# Fitting a minibinder to a LacI-family regulator

An exposed phenylalanine on one of the target's helices lay beneath a whole stretch of binder helix. The target was a LacI-family transcriptional regulator from Bifidobacterium, and its partner a 76-residue minibinder. Every structure and binding outcome here was computed, not measured.

Target sequence: MIATQYLISLGHRRIAVITGPTNSQSSQARLSGYMATLQKSGISADPHLIKVGDYVSDKAYKAACNLLEMREQDRPTAIFAFNDLVAINVYRAARQHGISLPEQLSIIGFDDVYPAASMCPSLTTIRQPFDLIARQCINLILEAREGKVEQNYFIFPTQLVERESCVSPARP

Starting binder: SNKTRAELLQELYDRIYAASDEELDELAEDLAAFAEMLNAQHGEVHGEIDEDGNVYLPPSNAYGELEDFAEYLDAR

Computed backbone of the complex, before any changes:
């Protein structure tokens, strides 16, 4: 939801996604967030803009190429790559097709892993609060010793890490 | 190591149970760094992202992360 909202806030409307495996719960949740955010913004979801990358380098690259080979009027102005590995392969596909980043294509990733900050342009992405999550894992053990059980799950907000890979589109 | 995953996890539990606040802070920092490292390698380590963009961490996943961390500490 945050990644798609950010791209819409920049003026993007043709936003593609390259997802993880279809049986991954986190990939399904990110896809649901993408669809819901488009709907809230009055943007019809286009199945041609939804590609599966499986978090596999060759599949992610091929999915990115397929998106970039669309007719100019149909081609996405932004790609939300469901992790930074997929984002790296979008950069590869853009280079292969002579597409300037970020001027002709905005890219947002997920996870904020190495080498996101070192890419050219540096990758705008989403960060998990690893310090908060780690503390909660330890607290779970301390609470279990005291006979406290059943938080069913824990929820932590993610954060947008704005870098250089996203701009307003030249054309809506 | 000759130890099983269960033995390593129990040692981590014992360490957590005996730890001072400062030692817990240090252990939390080590676990966060470990999780970030694994996330860089695999793209998904501690939990799932829900449709609102929040990290969803069920307790079973938290226990699994601690088992992996215990093995990491032993190998380090």
């Amino acid at each position: 939801m945050i990644a798609t909202q950010y791209l819409i806030s920049l003026g993007h409307r043709r936003i593609a996604v390259i997802t993880g495996p279809t049986n991954s719960q986190s990939s399904q949740a990110r896809l649901s967030g993408y669809m819901a955010t488009l709907q809230k913004s009055g943007i019809s979801a286009d199945p041609h803009l939804i590609k599966v990358g499986d978090y596999v380098s060759d599949k992610a690259y091929k999915a990115a190429c397929n998106l970039l080979e669309m007719r100019e009027q149909d081609r996405p102005t932004a790609i939300f790559a469901f992790n930074d590995l997929v984002a790296i392969n979008v950069y590869r596909a853009a280079r292969q097709h002579g597409i300037s980043l970020p001027e002709q294509l905005s890219i947002i990733g997920f996870d904020d892993v190495y080498p996101a900050a070192s890419m050219c342009p540096s990758l705008t992405t989403i960060r998990q609060p690893f310090d908060l999550i780690a503390r909660q894992c330890i607290n779970l053990i301390l609470e279990a010793r005291e006979g406290k059980v059943e938080q069913n799950y824990f929820i932590f907000p993610t954060q947008l890490v704005e870098r250089e890979s996203c701009v307003s589109p030249a054309r809506p | 190591s000759n130890k099983t995953r269960a033995e390593l996890l129990q040692e981590l539990y014992d360490r957590i149970y005996a730890a001072s606040d400062e030692e817990l802070d240090e252990l939390a920092e080590d676990l966060a760094a470990f999780a970030e490292m694994l996330n860089a390698q695999h793209g998904e380590v501690h939990g799932e992202i829900d449709e609102d963009g929040n990290v969803y961490l069920p307790p079973s996943n938290a226990y699994g992360e601690l088992e992996d961390f215990a093995e990491y500490l032993d190998a380090r």

That phenylalanine, target F130, met binder A32, A35, E36 and N39 in helix 2. Binder helices 1 and 3 covered a hydrophobic patch around target I141, while binder strand 2 paired with the target strand carrying F154 and F156. Each round made replacements in the incumbent, the best design so far.

## Round 1: Y56I/P59V

With Y56I/P59V, the binder was predicted to hold the target more tightly. At the start of helix 3, P59 had simply rested against target N152. Valine formed a backbone hydrogen bond with it and also reached target L140 and F154. Proline lacks an amide hydrogen, so replacing it plausibly freed the backbone to pair. In strand 2, I56 kept the tyrosine's contact with target Y153 and added I155. Both replacements were carried forward.

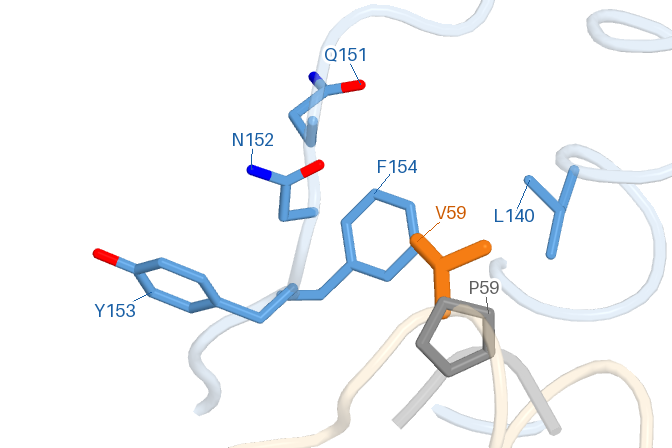
P59V beside target L140, N152 and F154, with the old side chain gray, the new one orange and target residues blue. Dashes in these pictures mark polar contacts in a single prediction; the text goes by what most predictions agree on, which may be fewer bonds.

## Round 2: D50T

The computed effect of D50T on binding was negligible. Neither aspartate nor threonine made lasting contact with the target from this spot in strand 1, which may explain the indifference. Binder I56 lost touch with target I155, and the incumbent stayed.

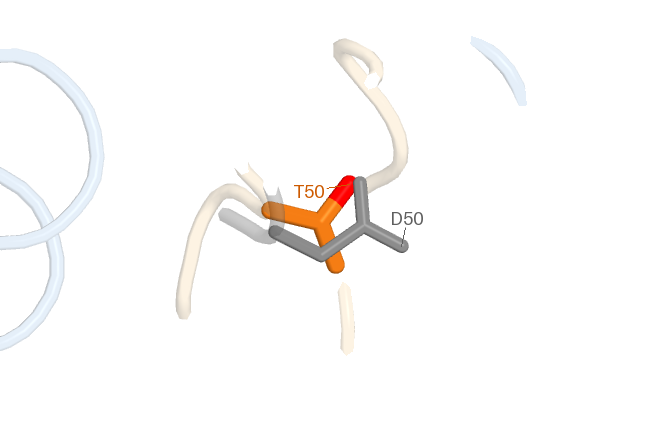
D50T, with no target residue near enough to draw.

## Round 3: E36H/E44D

Versus the incumbent, E36H/E44D was predicted to bind about equally well. In helix 2, histidine kept the glutamate's contact with target F130 but lost V113. In the binder's loop, E44 had only grazed target S24, whereas the shorter aspartate hydrogen-bonded to it and lay against S26. Gains and losses may have cancelled, and neither replacement was kept.

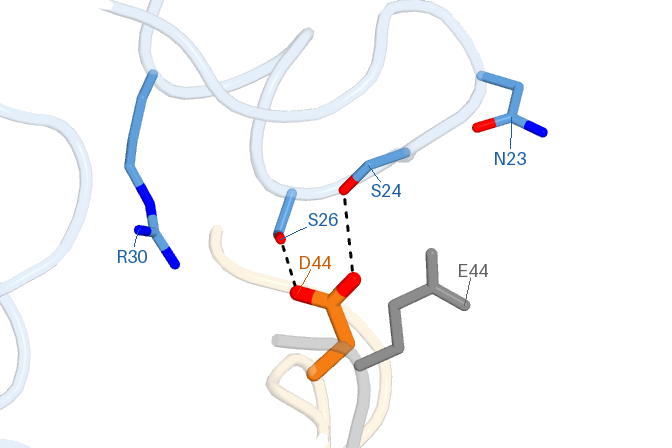
E44D among target N23, S24, S26 and R30.

## Round 4: Y17L/I56Y

Y17L/I56Y gave a binder expected to be on par with the incumbent. In helix 1, leucine preserved the tyrosine's contacts with target I141 and R145 and added L142, suggesting that this patch did not require a ring. Restoring Y56 gave up target I155. The pair was set aside.

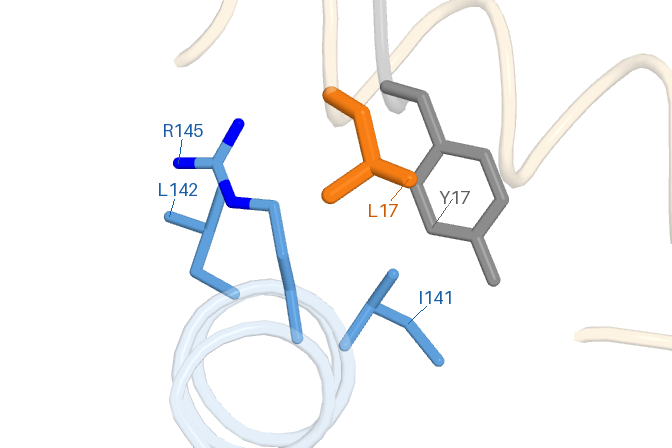
Y17L against target I141, L142 and R145.

## Round 5: I56Y

With I56Y alone, modelled binding remained much as before. Tyrosine still met target Y153, though it missed isoleucine's contact with I155. This variant differed from the start only by P59V, so the valine probably accounted for the gain in round 1. The incumbent retained I56.

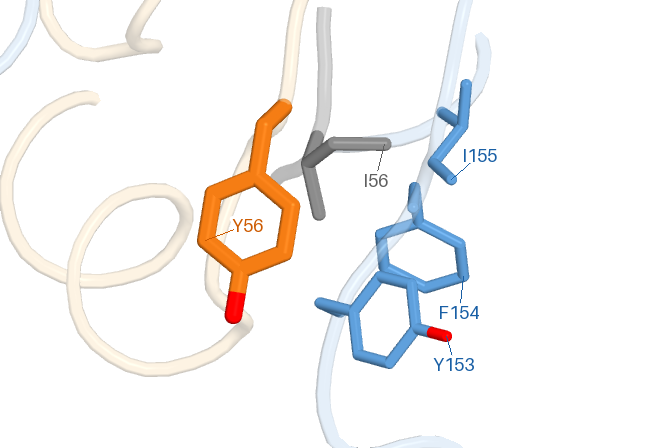
I56Y beside target Y153, F154 and I155.

## Round 6: L24F/A32S

The predicted effect of L24F/A32S, both in helix 2, was neutral. L24 had skimmed target R135, I138 and L142; the larger phenylalanine settled against them and N139. At binder position 32, serine traded alanine's contact with target F130 for a hydrogen bond to the D131 backbone. Binder L27 and H46 lost contacts, perhaps offsetting the additions. Neither replacement went forward.

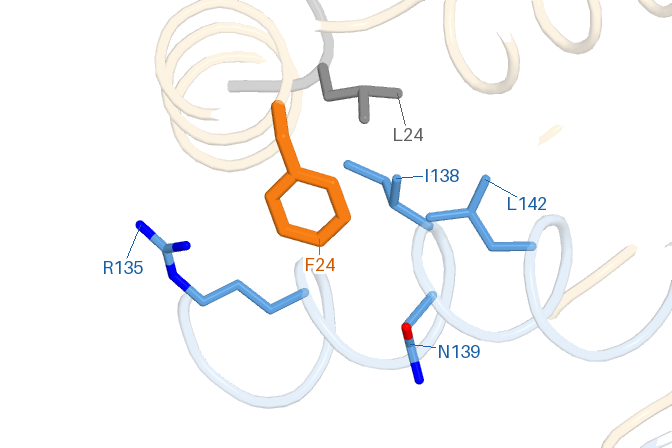
L24F near target R135, I138, N139 and L142.

## Round 7: N39V

Compared with the incumbent, N39V bound better in the prediction. In helix 2, asparagine had hydrogen-bonded to target D111 and leaned on F130. Valine gave up the bond but nestled against target D111, V113 and F130, suggesting that a compact hydrophobic group suited this partly nonpolar spot. Nearby, binder A40 gained contact with target V113, and binder E44 with target Y55. V39 joined the incumbent.

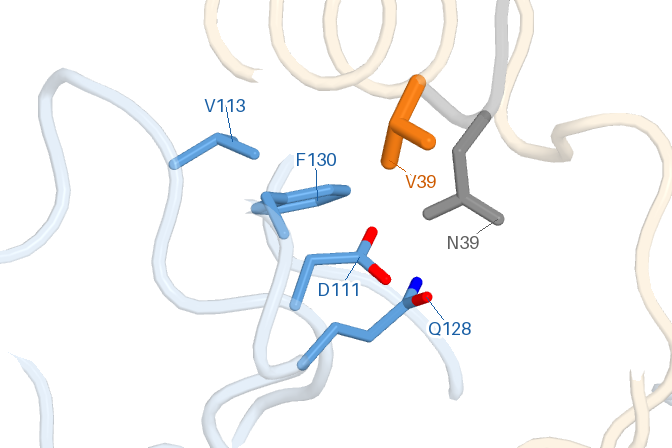
N39V among target D111, V113, Q128 and F130.

## Round 8: D50T/I56R

D50T/I56R produced a binder predicted to roughly match the incumbent. Threonine lost the aspartate's faint contact with target A29. Arginine lay across target Y153 and I155 as isoleucine had, presumably using the hydrocarbon part of its long side chain. Binder E44 lost its hydrogen bond to target S26. The incumbent was unchanged.

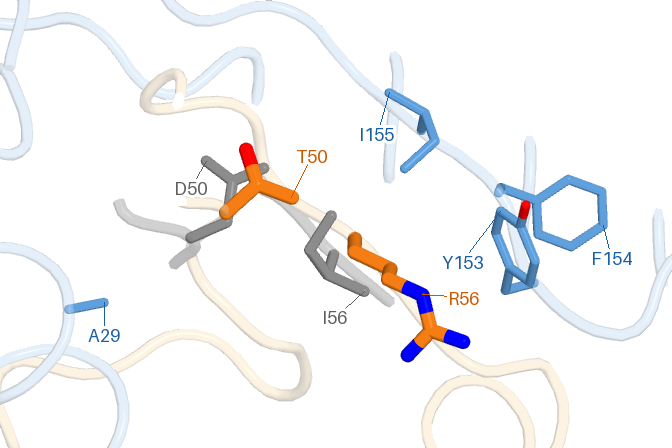
I56R and D50T with target A29, Y153, F154 and I155.

## Round 9: A28I/E36I

With A28I/E36I in helix 2, the binder was expected to bind much as it already did. I28 extended alanine's contact with target R135 to A134 and I138, but binder L27 let go of I138, so the extra bulk may only have redistributed the packing. I36 met target V113 and F130 just as glutamate had. Both replacements were dropped.

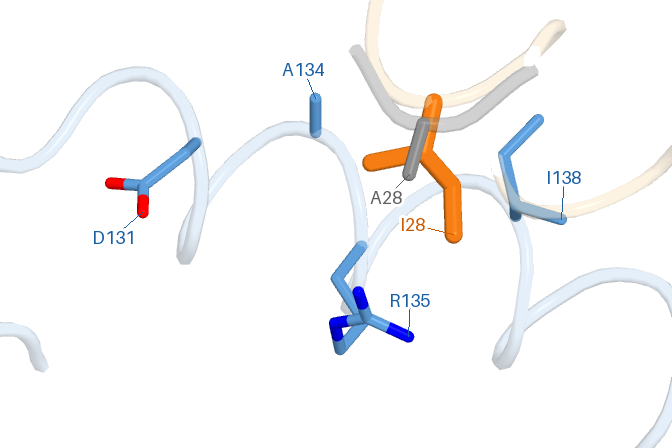
A28I beside target D131, A134, R135 and I138.

## Round 10: L9A/E65L

The computed effect of L9A/E65L on binding was favorable. Direct contacts did not explain it: position 9 in helix 1 had no stable target contact before or after, and position 65 in helix 3 only brushed target I133 and C137 either way.

Removing a charge near those nonpolar residues may have helped, or the binder may have settled differently. Binder E36 gained a hydrogen bond to the target Y114 backbone, and the binder I49 backbone gained one to target Q25, although some packing was lost elsewhere. Both replacements were kept, and neither could be credited alone.

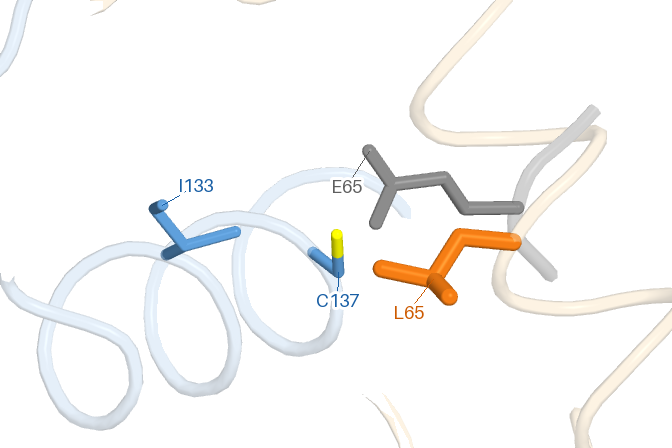
E65L near target I133 and C137.

## Round 11: A32S

Against the new incumbent, A32S was modelled to bind about as well. Alanine had rested on target F130, whereas serine hydrogen-bonded to the backbone of F130 and D131. Those bonds may have just repaid the cost of taking a hydroxyl out of water. Alanine stayed.

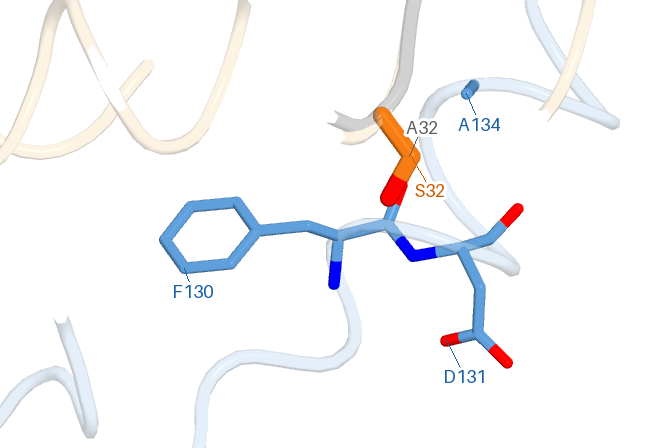
Binder A32S beside target F130, D131 and A134.

## Round 12: E51F

E51F left the binder level with the incumbent in predicted affinity. This loop glutamate had scarcely reached target M1, while phenylalanine lay against target M1 and A36. The added packing may have been too peripheral to matter, and the replacement was not kept.

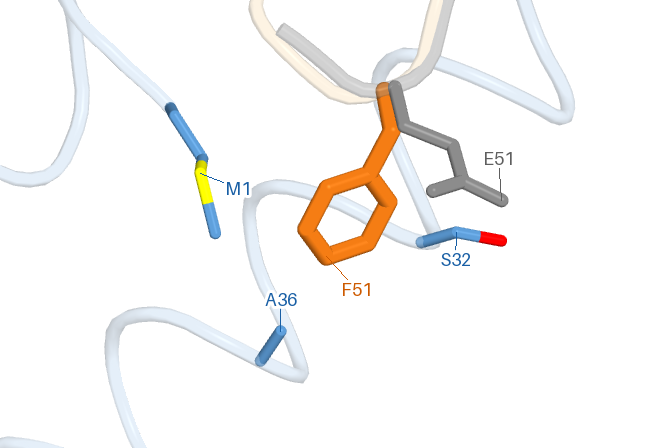
E51F near target M1, S32 and A36.

## Round 13: Y63M

With Y63M, the binder's predicted grip was essentially unchanged. From helix 3, methionine covered target L140 and I141 as tyrosine had, so a flexible hydrophobic chain apparently served as well as a ring. The incumbent kept Y63.

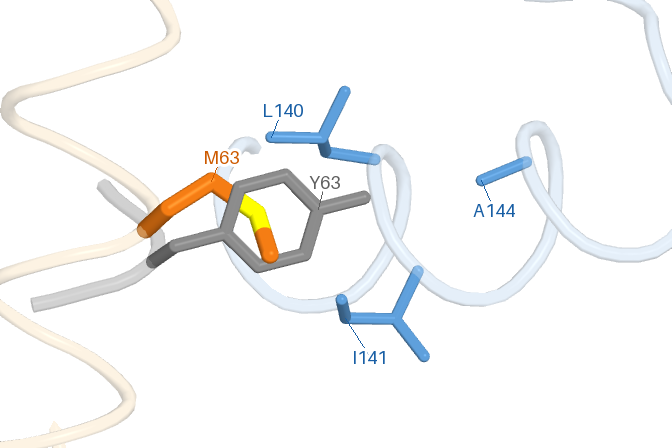
Y63M beside target L140, I141 and A144.

## Round 14: E48G

The modelled effect of E48G on binding was close to nil. In strand 1, glutamate had leaned on target Q25, which glycine hardly reached, and binder I56 lost target I155. Neither contact appeared to contribute much. E48 remained in the incumbent.

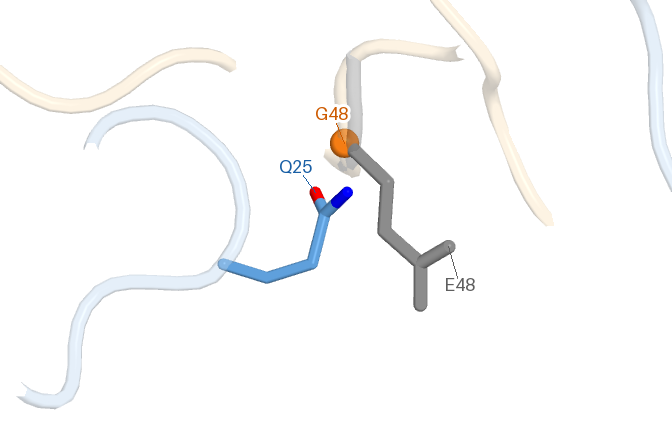
E48G next to target Q25.

## Round 15: L57S

Versus the incumbent, L57S was predicted to bind far worse. Serine kept this strand 2 position's backbone hydrogen bond with target F154 and its contact with F156, so those alone did not explain the drop. Most likely, a small polar side chain could not fill the hydrophobic space that leucine had occupied. Farther off, binder G43 lost its hydrogen bond to target N83, and binder I49 lost its hold on target Q25 and A29. Leucine stayed.

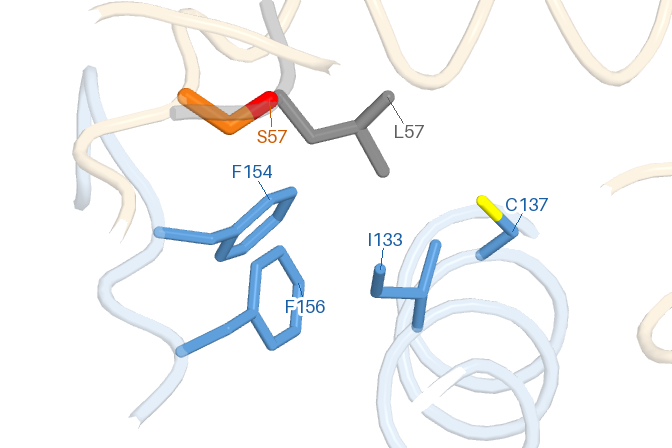
L57S among target I133, C137, F154 and F156.

## What this target wants from a binder

The best design was the incumbent from round 10. It carried L9A/N39V/Y56I/P59V/E65L and was predicted to bind far better than the start, with a confidently modelled interface.

Final binder: SNKTRAELAQELYDRIYAASDEELDELAEDLAAFAEMLVAQHGEVHGEIDEDGNVILPVSNAYGLLEDFAEYLDAR

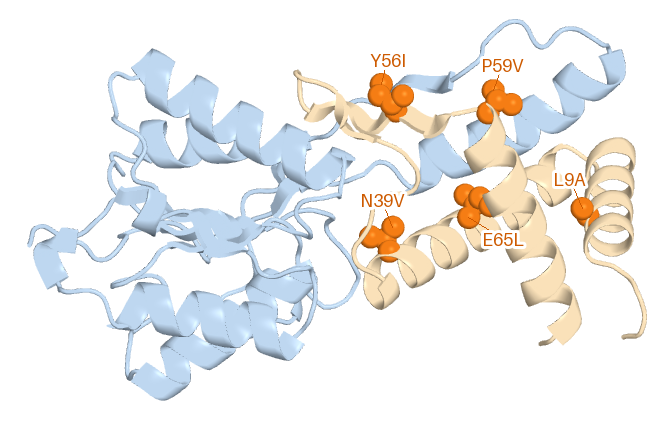
The final complex, with the target pale blue, the binder pale orange and side chains that differ from the start as orange spheres.

The predictions favored backbone pairing along target N152, F154 and F156, supported by hydrophobic side chains: leucine at binder position 57, and valine, with its free backbone amide, at 59. They also favored a compact nonpolar residue at binder position 39, beside target V113 and F130, and the combination of binder A9 and L65. Binder Y13, I16, Y17, Y63 and L66 covered the patch around target I141, where aliphatic or sulfur-containing chains were tolerated in place of the rings at 17 and 63, respectively.

Binder positions 48, 50 and 56 accepted the alternatives tried. Variants with more bulk at 24, 28 or 51, or new hydrogen bonds at 32 or 44, brought no clear predicted gain. The choices the predictions argued against were proline at 59, asparagine at 39 and, above all, a small polar residue such as serine at 57.